Designing a nanobody against a DUF2325 domain-containing protein

The target is a DUF2325 domain-containing protein from Myxococcota, or possibly one domain of it: MRITWIGGLDRNQAQLERMALQAGHHLEFHTGNTGGRGAAELRAAIERADLVIVLTDVNSHGGVLLAKKLCQKLGRAAFMARRCGASRFQQLLDALAQRESRYLATG

The starting nanobody, numbered sequentially along its chain, is: EVQLVESGGGVVQPGRSLRLSCAASGFTLSNFLMHWVRQAPGKGLEWIGNIYGYGRTNYNPSLKSLVTISRDDSTNTLYLQMNSLRAEDTAIYYCARVDSLFRREPSAYWGKGTLVTVSS

Predicted structure:
């Protein structure tokens, strides 16, 4: 899946990208800043996404609101998250894997 | 092009062990979550387990003592080791990679399956 991560600090991005890749996902980042080209870039990243993660604790207030509006408008699944570091992201990836197992067992 | 090809199925006696293979092409196995699934005659799909790209495994609790999933990255091949086989383990066995769950209709890449028959 393509996952767009909105907000947070960039110091952990390489680790989060590797974690997603090893679980079969592609992770993109957007800061949540909507100034200048930020809003257009945010819209494009959400348009590409299968799933959007919106950090609510390390994000601009405008970024959170615009991301929620765009996900609703574009029919994208959005996950609102707080305190989402590597450990919590692994928990999210595990939850996605459990959803895959339930999907594969329908029949 | 993504392809999955299972092999190693056949007729085995109860109590024996069997190792199934899934040869992958068009992608690197260690970059994806891979699953084993089976379908017994007249029954639905049963999830067996999975393996992460970094090697962590998870199993269906009802099968956990009987199965082991492993991977050989040099040959891009996924394995299912099954022990103490019983008649109820008779099924077509598939490897699978889920493609999408959310944005569009859920989809996965499947192999053709390999038939395992446990019979005396």
């Amino acid at each position: 899946m393509r996952i767009t991560w909105i907000g947070g600090l960039d110091r952990n991005q390489a680790q989060l990208e590797r974690m997603a890749l090893q679980a079969g996902h592609h992770l993109e980042f957007h800061t949540g800043n909507t100034g200048g080209r930020g809003a257009a870039e945010l819209r494009a990243a959400i348009e590409r996404a299968d799933l959007v993660i919106v950090l609510t604790d390390v994000n601009s207030h405008g970024g959170v609101l615009l991301a929620k509006k765009l996900c609703q408008k574009l029919g994208r699944a959005a996950f609102m998250a707080r305190r989402c570091g590597a450990s919590r992201f692994q928990q999210l990836l595990d939850a996605l894997a459990q959803r895959e197992s339930r999907y594969l067992a329908t029949g | 092009e993504v392809q999955l090809v299972e092999s190693g199925g056949g007729v085995v006696q109860p109590g024996r062990s069997l190792r199934l293979s899934c040869a992958a092409s068009g992608f690197t196995l260690s970059n994806f979550l891979m699953h084993w699934v089976r379908q017994a005659p007249g029954k639905g799909l049963e999830w067996i387990g999975n393996i992460y790209g970094y090697g962590r495994t998870n199993y269906n609790p009802s099968l956990k003592s009987l199965v082991t999933i492993s991977r050989d990255d040099s040959t891009n091949t996924l394995y299912l080791q099954m022990n103490s086989l019983r008649a109820e383990d008779t099924a077509i066995y598939y490897c699978a990679r889920v493609d999408s769950l959310f944005r569009r209709e859920p989809s996965a890449y499947w192999g053709k399956g390999t038939l395992v028959t446990v019979s005396s």

All structures and binding changes here are a computer model's predictions, not measurements.

1. What happens on swapping the binder's arginine 103 to aspartate? This CDR3 arginine hydrogen-bonds to the backbone of target Glu47, rests against Asp50 and lies near the similarly charged Arg76. The swap is predicted to impair binding, so the starting design remains the reference, the best so far on which each step builds. Asp103 loses the hydrogen bond and puts a negative charge beside target Asp50, which probably repels it.

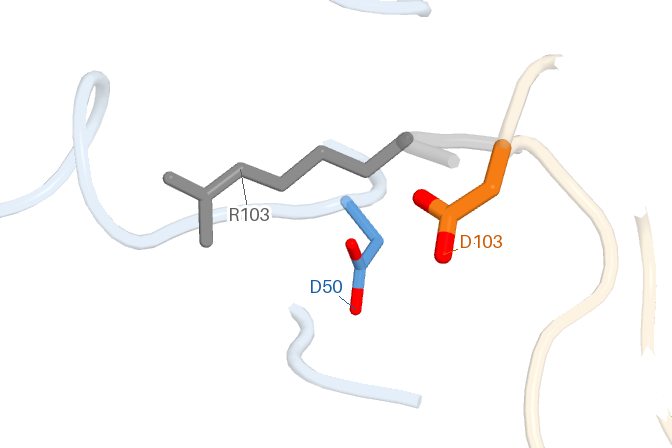
Arginine 103 to aspartate near target Asp50, with the old binder laid onto the new pose, the old side chain gray, the new one orange and the target residue blue. Only one of the repeated predictions is pictured each time, with dashes for its possible hydrogen bonds; only those that persist from model to model count as bonds in the text.

2. What about arginine 103 to tryptophan, which offers target Glu47, Asp50 and Arg76 a neutral ring? Predicted affinity is lower, and the arginine stays. The model cannot place this variant reliably, so its contacts are unknown. A flexible, positive side chain may suit this charged patch better than either an acid or a bulky ring.

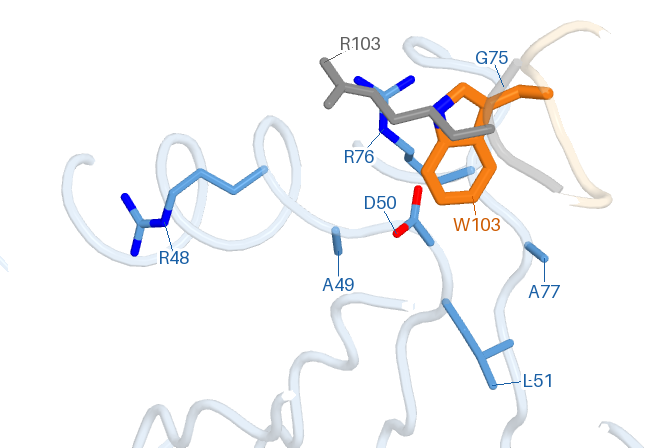
Arginine 103 to tryptophan, with target residues including Asp50, Leu51 and Arg76.

3. How does the binder respond to changing glycine 53 to leucine? This CDR2 glycine makes a backbone-to-backbone hydrogen bond with target Gln22. The swap is predicted to be harmful and is dropped. No dependable pose emerges, but such a close approach of two backbones may leave little room for a side chain.

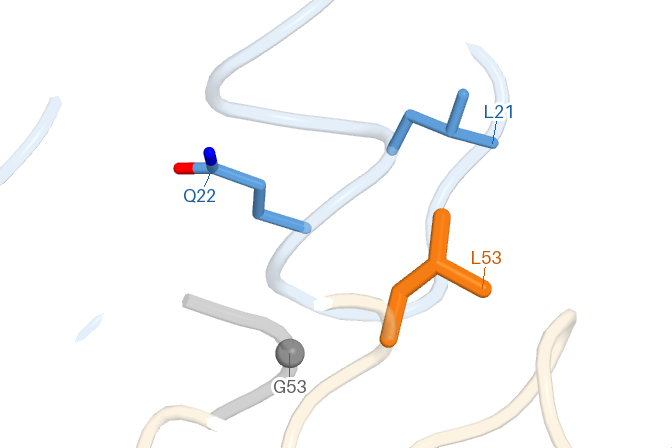
Glycine 53 to leucine, beside target Leu21 and Gln22.

4. What follows from changing tyrosine 54 to isoleucine? The CDR2 tyrosine lies against target Gln22 and hydrogen-bonds to Gln90. Predicted affinity is about the same, and the reference stands. Ile54 still touches Gln22 but cannot make the hydrogen bond, which suggests that the bond adds little overall.

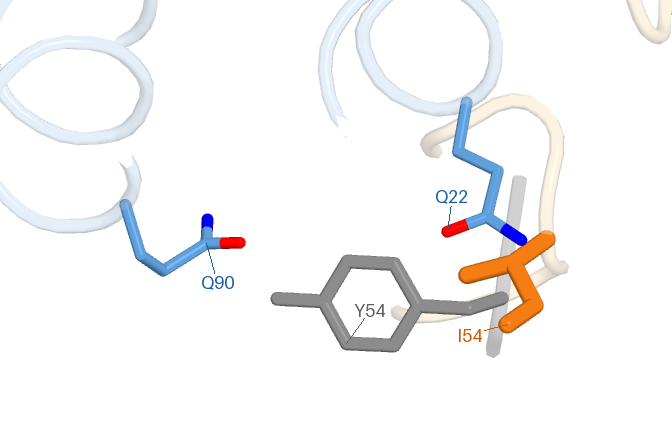
Tyrosine 54 to isoleucine, with target Gln22 and Gln90.

5. How does leucine 101 to tyrosine fare? This CDR3 leucine nestles against Arg99, Glu100 and Tyr103 on a target helix. The swap is predicted to impair binding, so leucine is retained. Tyr101 only grazes target Met1 and Arg99, although binder Leu33 gains contact with target Ala23. The longer, flat side chain probably cannot settle where leucine fits.

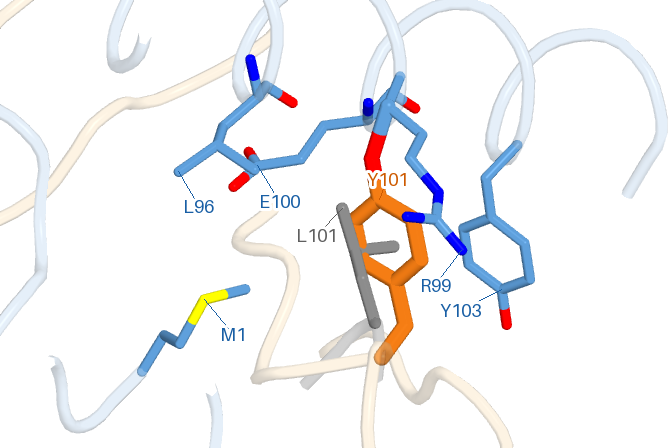
Leucine 101 to tyrosine, among target Met1, Leu96, Arg99, Glu100 and Tyr103.

6. What is the effect of valine 98 to tyrosine, also in CDR3? The valine touches target Glu100 and Leu104, a helical turn apart. Predicted affinity is much lower, and the swap is discarded. The variant has no trustworthy pose, though a plausible explanation is that tyrosine overfills a space suited to a small side chain.

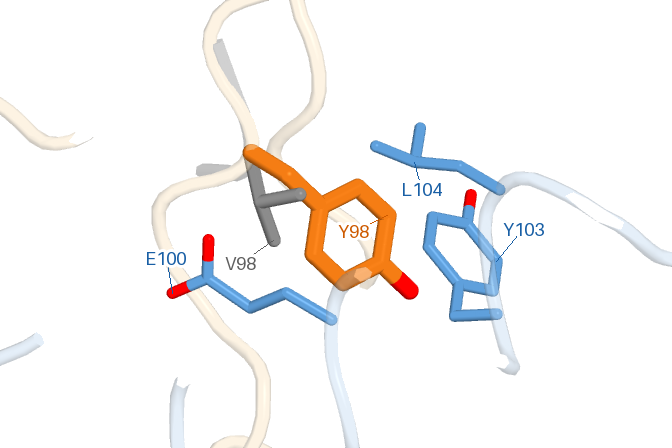
Valine 98 to tyrosine, laid onto the earlier design's pose beside target Glu100, Tyr103 and Leu104.

7. What does proline 106 to leucine do? This CDR3 proline leans on target Tyr103 and hydrogen-bonds to it through its backbone. The change is predicted to be harmful, so proline stays. Leu106 keeps those interactions and reaches target Arg99, and CDR2 gains contacts too. However, binder Leu101 loses its hold on target Arg99, Glu100 and Tyr103, so proline's rigidity may help position the loop.

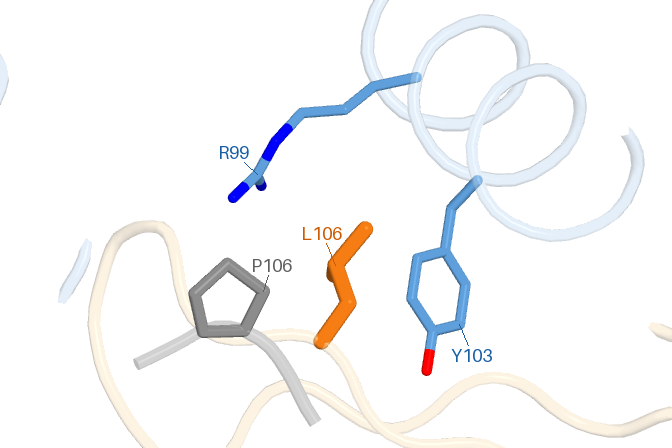
Proline 106 to leucine, with target Arg99 and Tyr103.

8. What comes of tyrosine 54 to asparagine, replacing the ring that meets target Gln22 and Gln90? This swap is predicted to improve binding, and the variant becomes the reference. Asn54 stays against Gln22 without bonding to Gln90, while binder Leu33 now touches target Ala23. Isoleucine also removes the ring but brings no gain, so asparagine's polarity or its ease in tight turns may be what counts.

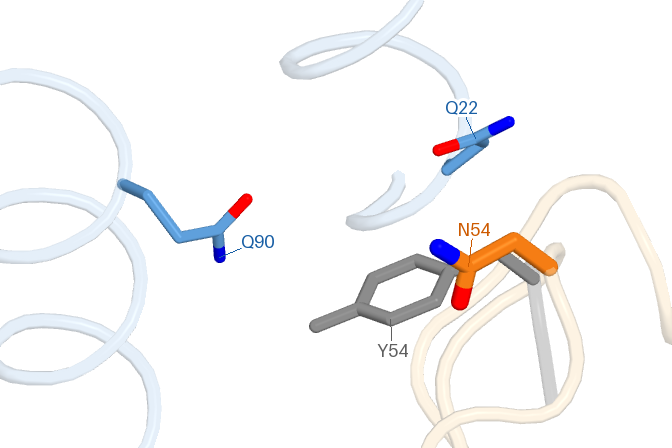
Tyrosine 54 to asparagine, with target Gln22 and Gln90.

9. How does arginine 56 to lysine compare with the reference? The CDR2 arginine forms a salt bridge with target Asp94. The swap is predicted to be harmless but offers no clear gain, and it is not adopted. Lysine preserves the bridge, and binder Arg103 gains one with target Asp50. Either positive side chain seems adequate opposite Asp94.

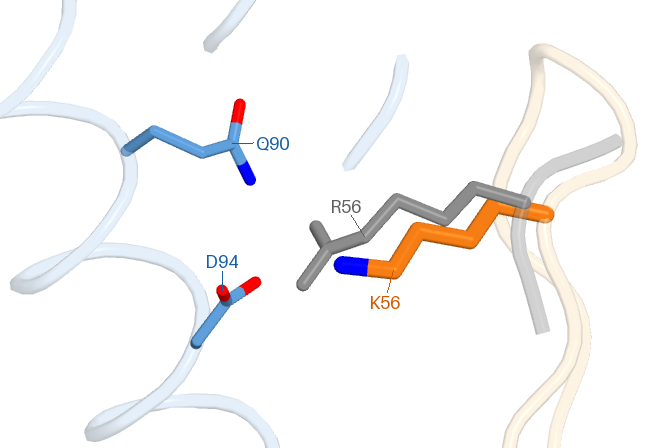
Arginine 56 to lysine, near target Gln90 and Asp94.

10. What happens with asparagine 31 to threonine, in CDR1? In the reference, the asparagine only brushes target Leu21 and Gly24. Predicted affinity is essentially unchanged, and asparagine is kept. Thr31 sits more firmly against Leu21, while binder Leu33 loses contact with target Ala23, so small gains and losses may cancel.

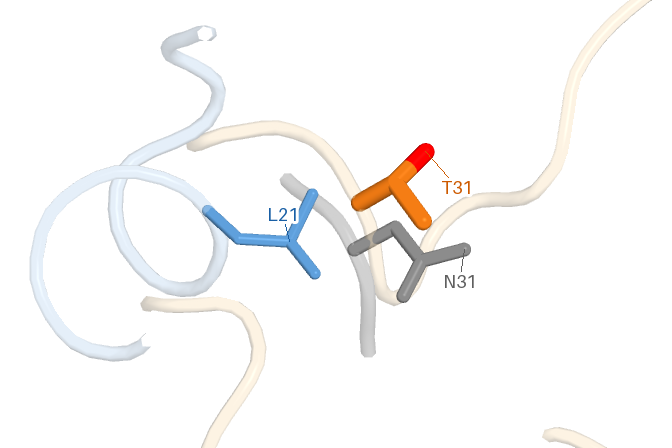
Asparagine 31 to threonine, beside target Leu21.

11. And what of asparagine 31 to phenylalanine, at the same light contact with target Leu21 and Gly24? This is predicted to be neutral, leaving the reference as it is. Phe31 rests on Leu21, binder Arg103 gains a salt bridge with target Asp50, and binder Leu33 parts from target Ala23. With such different residues faring alike, the side chain here probably matters little.

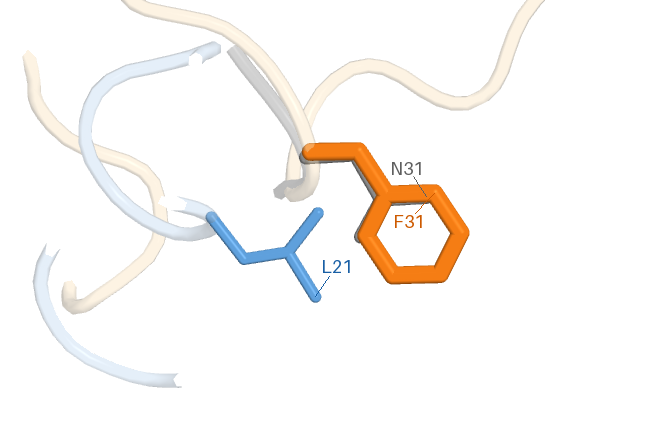
Asparagine 31 to phenylalanine, beside target Leu21.

12. What results from tyrosine 52 to tryptophan? This CDR2 tyrosine touches target Ala23 and hydrogen-bonds to Asp94. Predicted affinity is higher, and Trp52 joins Asn54 in the reference. The tryptophan gives up the hydrogen bond but spreads over target Gln22 and Ala23 on one helix and Leu93, Asp94 and Ala97 on another. That broader coverage probably outweighs the lost bond.

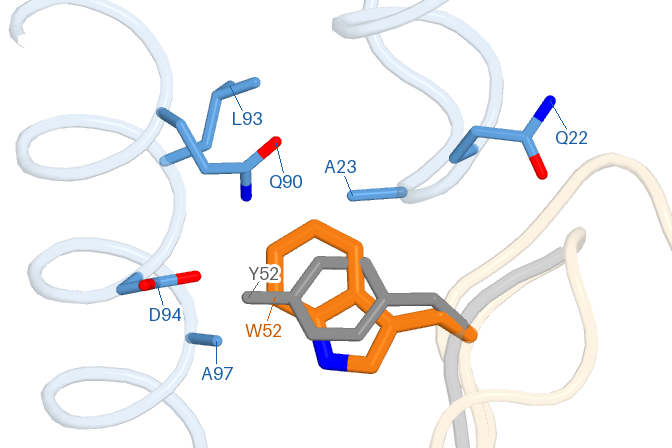
Tyrosine 52 to tryptophan, among target Gln22, Ala23, Gln90, Leu93, Asp94 and Ala97.

13. How does arginine 104 to proline turn out? This CDR3 arginine makes no consistent contact with the target. The swap is predicted to be helpful and is carried forward. Pro104 has no consistent contact either, but binder Leu101 now reaches target Leu96. Direct contacts do not explain the gain; proline may steady the loop in a useful shape, or removing the charge may help.

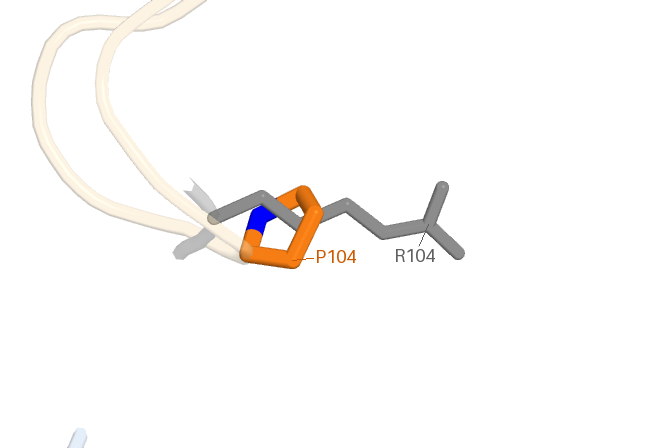
Arginine 104 to proline, with no target residue close enough to be drawn.

14. What does histidine 35 to leucine bring? The CDR1 histidine hydrogen-bonds to target Glu100 and presses against both it and Leu104. The swap is predicted to impair binding severely and is rejected. The model finds no reliable arrangement for this complex. Leucine's side chain cannot hydrogen-bond, so it may leave the charge of Glu100 covered but without a partner.

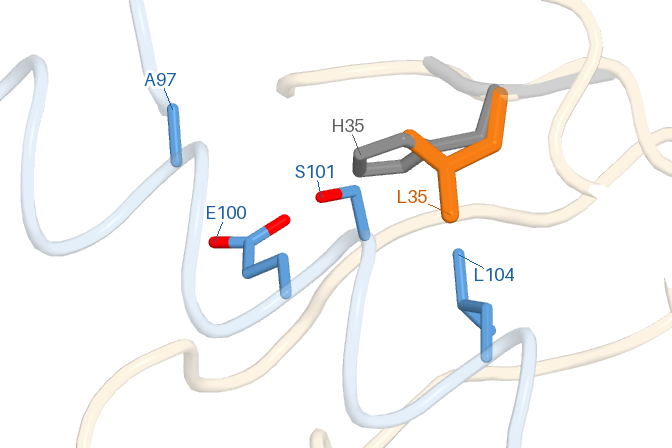
Histidine 35 to leucine, laid onto the earlier design's pose near target Ala97, Glu100, Ser101 and Leu104.

15. Where does serine 107 to valine lead? The backbone of this CDR3 serine hydrogen-bonds to target Tyr103. Predicted affinity is lower, so serine remains. Val107 loses the bond and barely reaches Tyr103, although binder Arg103 gains a hydrogen bond to the backbone of target Ala49. The branched valine may favor a different local backbone shape.

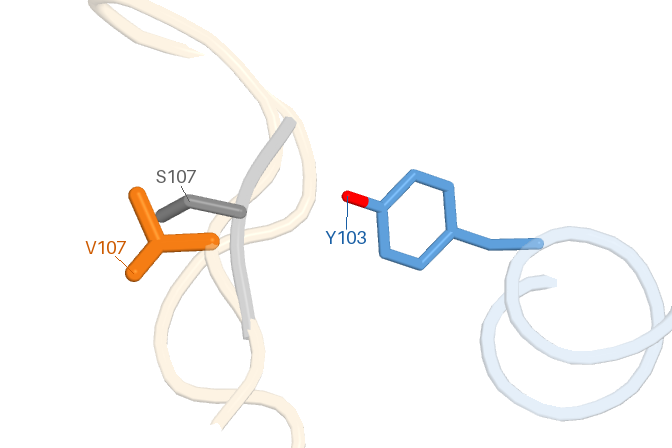
Serine 107 to valine, beside target Tyr103.

16. What is the result of alanine 108 to tyrosine? This CDR3 alanine lightly touches target Tyr103 and Leu104. The step is predicted to be harmful, and the reference is unchanged. Tyr108 makes fuller contact with both, but the binder's framework Trp110 loses contact with target Leu104. The new ring may displace a more valuable interaction than it supplies.

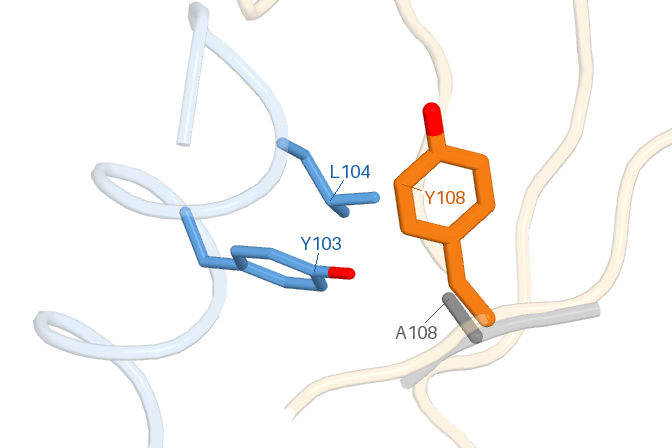
Alanine 108 to tyrosine, with target Tyr103 and Leu104.

The best design comes from step 13 and combines tyrosine 54 to asparagine, tyrosine 52 to tryptophan and arginine 104 to proline. Its predicted affinity is much higher than the starting design's, and its interface is modelled with confidence.

Its sequence is: EVQLVESGGGVVQPGRSLRLSCAASGFTLSNFLMHWVRQAPGKGLEWIGNIWGNGRTNYNPSLKSLVTISRDDSTNTLYLQMNSLRAEDTAIYYCARVDSLFRPEPSAYWGKGTLVTVSS

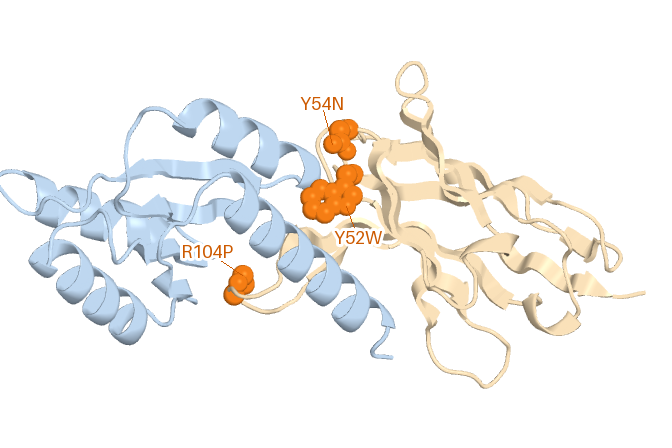
The whole final complex, with the target pale blue, the binder pale orange and the side chains that differ from the start as orange spheres.

What does this target want from a binder? The predictions favor close coverage of its helical surface from Gln90 to Ala105. Binder His35 supplies a polar partner for target Glu100, while compact Val98 joins Val37, Ala96 and Trp110 around target Leu104. In CDR3, aliphatic Leu101 lies along the helix, and aromatic Phe102 reaches target Met1, Leu51, Ala77, Leu96 and Arg99, though no swap tests it. Binder Pro106 and Ser107 present their backbones to target Tyr103. Proline is preferred to arginine at binder position 104, and arginine is the best residue tried at 103, beside target Asp50.

In CDR2, the predictions favor a broad aromatic ring at 52, glycine at 53 and a small polar asparagine at 54, all meeting target Gln22. Arginine and lysine serve about equally at 56, opposite target Asp94, and CDR1 position 31 tolerates varied side chains. The predictions argue most strongly against tyrosine at binder position 98 and leucine at 35. They also disfavor aspartate or tryptophan at 103, tyrosine at 101 or 108, and branched hydrophobic replacements at 53, 106 or 107. Added bulk is favored where it extends the interface, as at 52, but not where it costs a neighboring residue its contacts.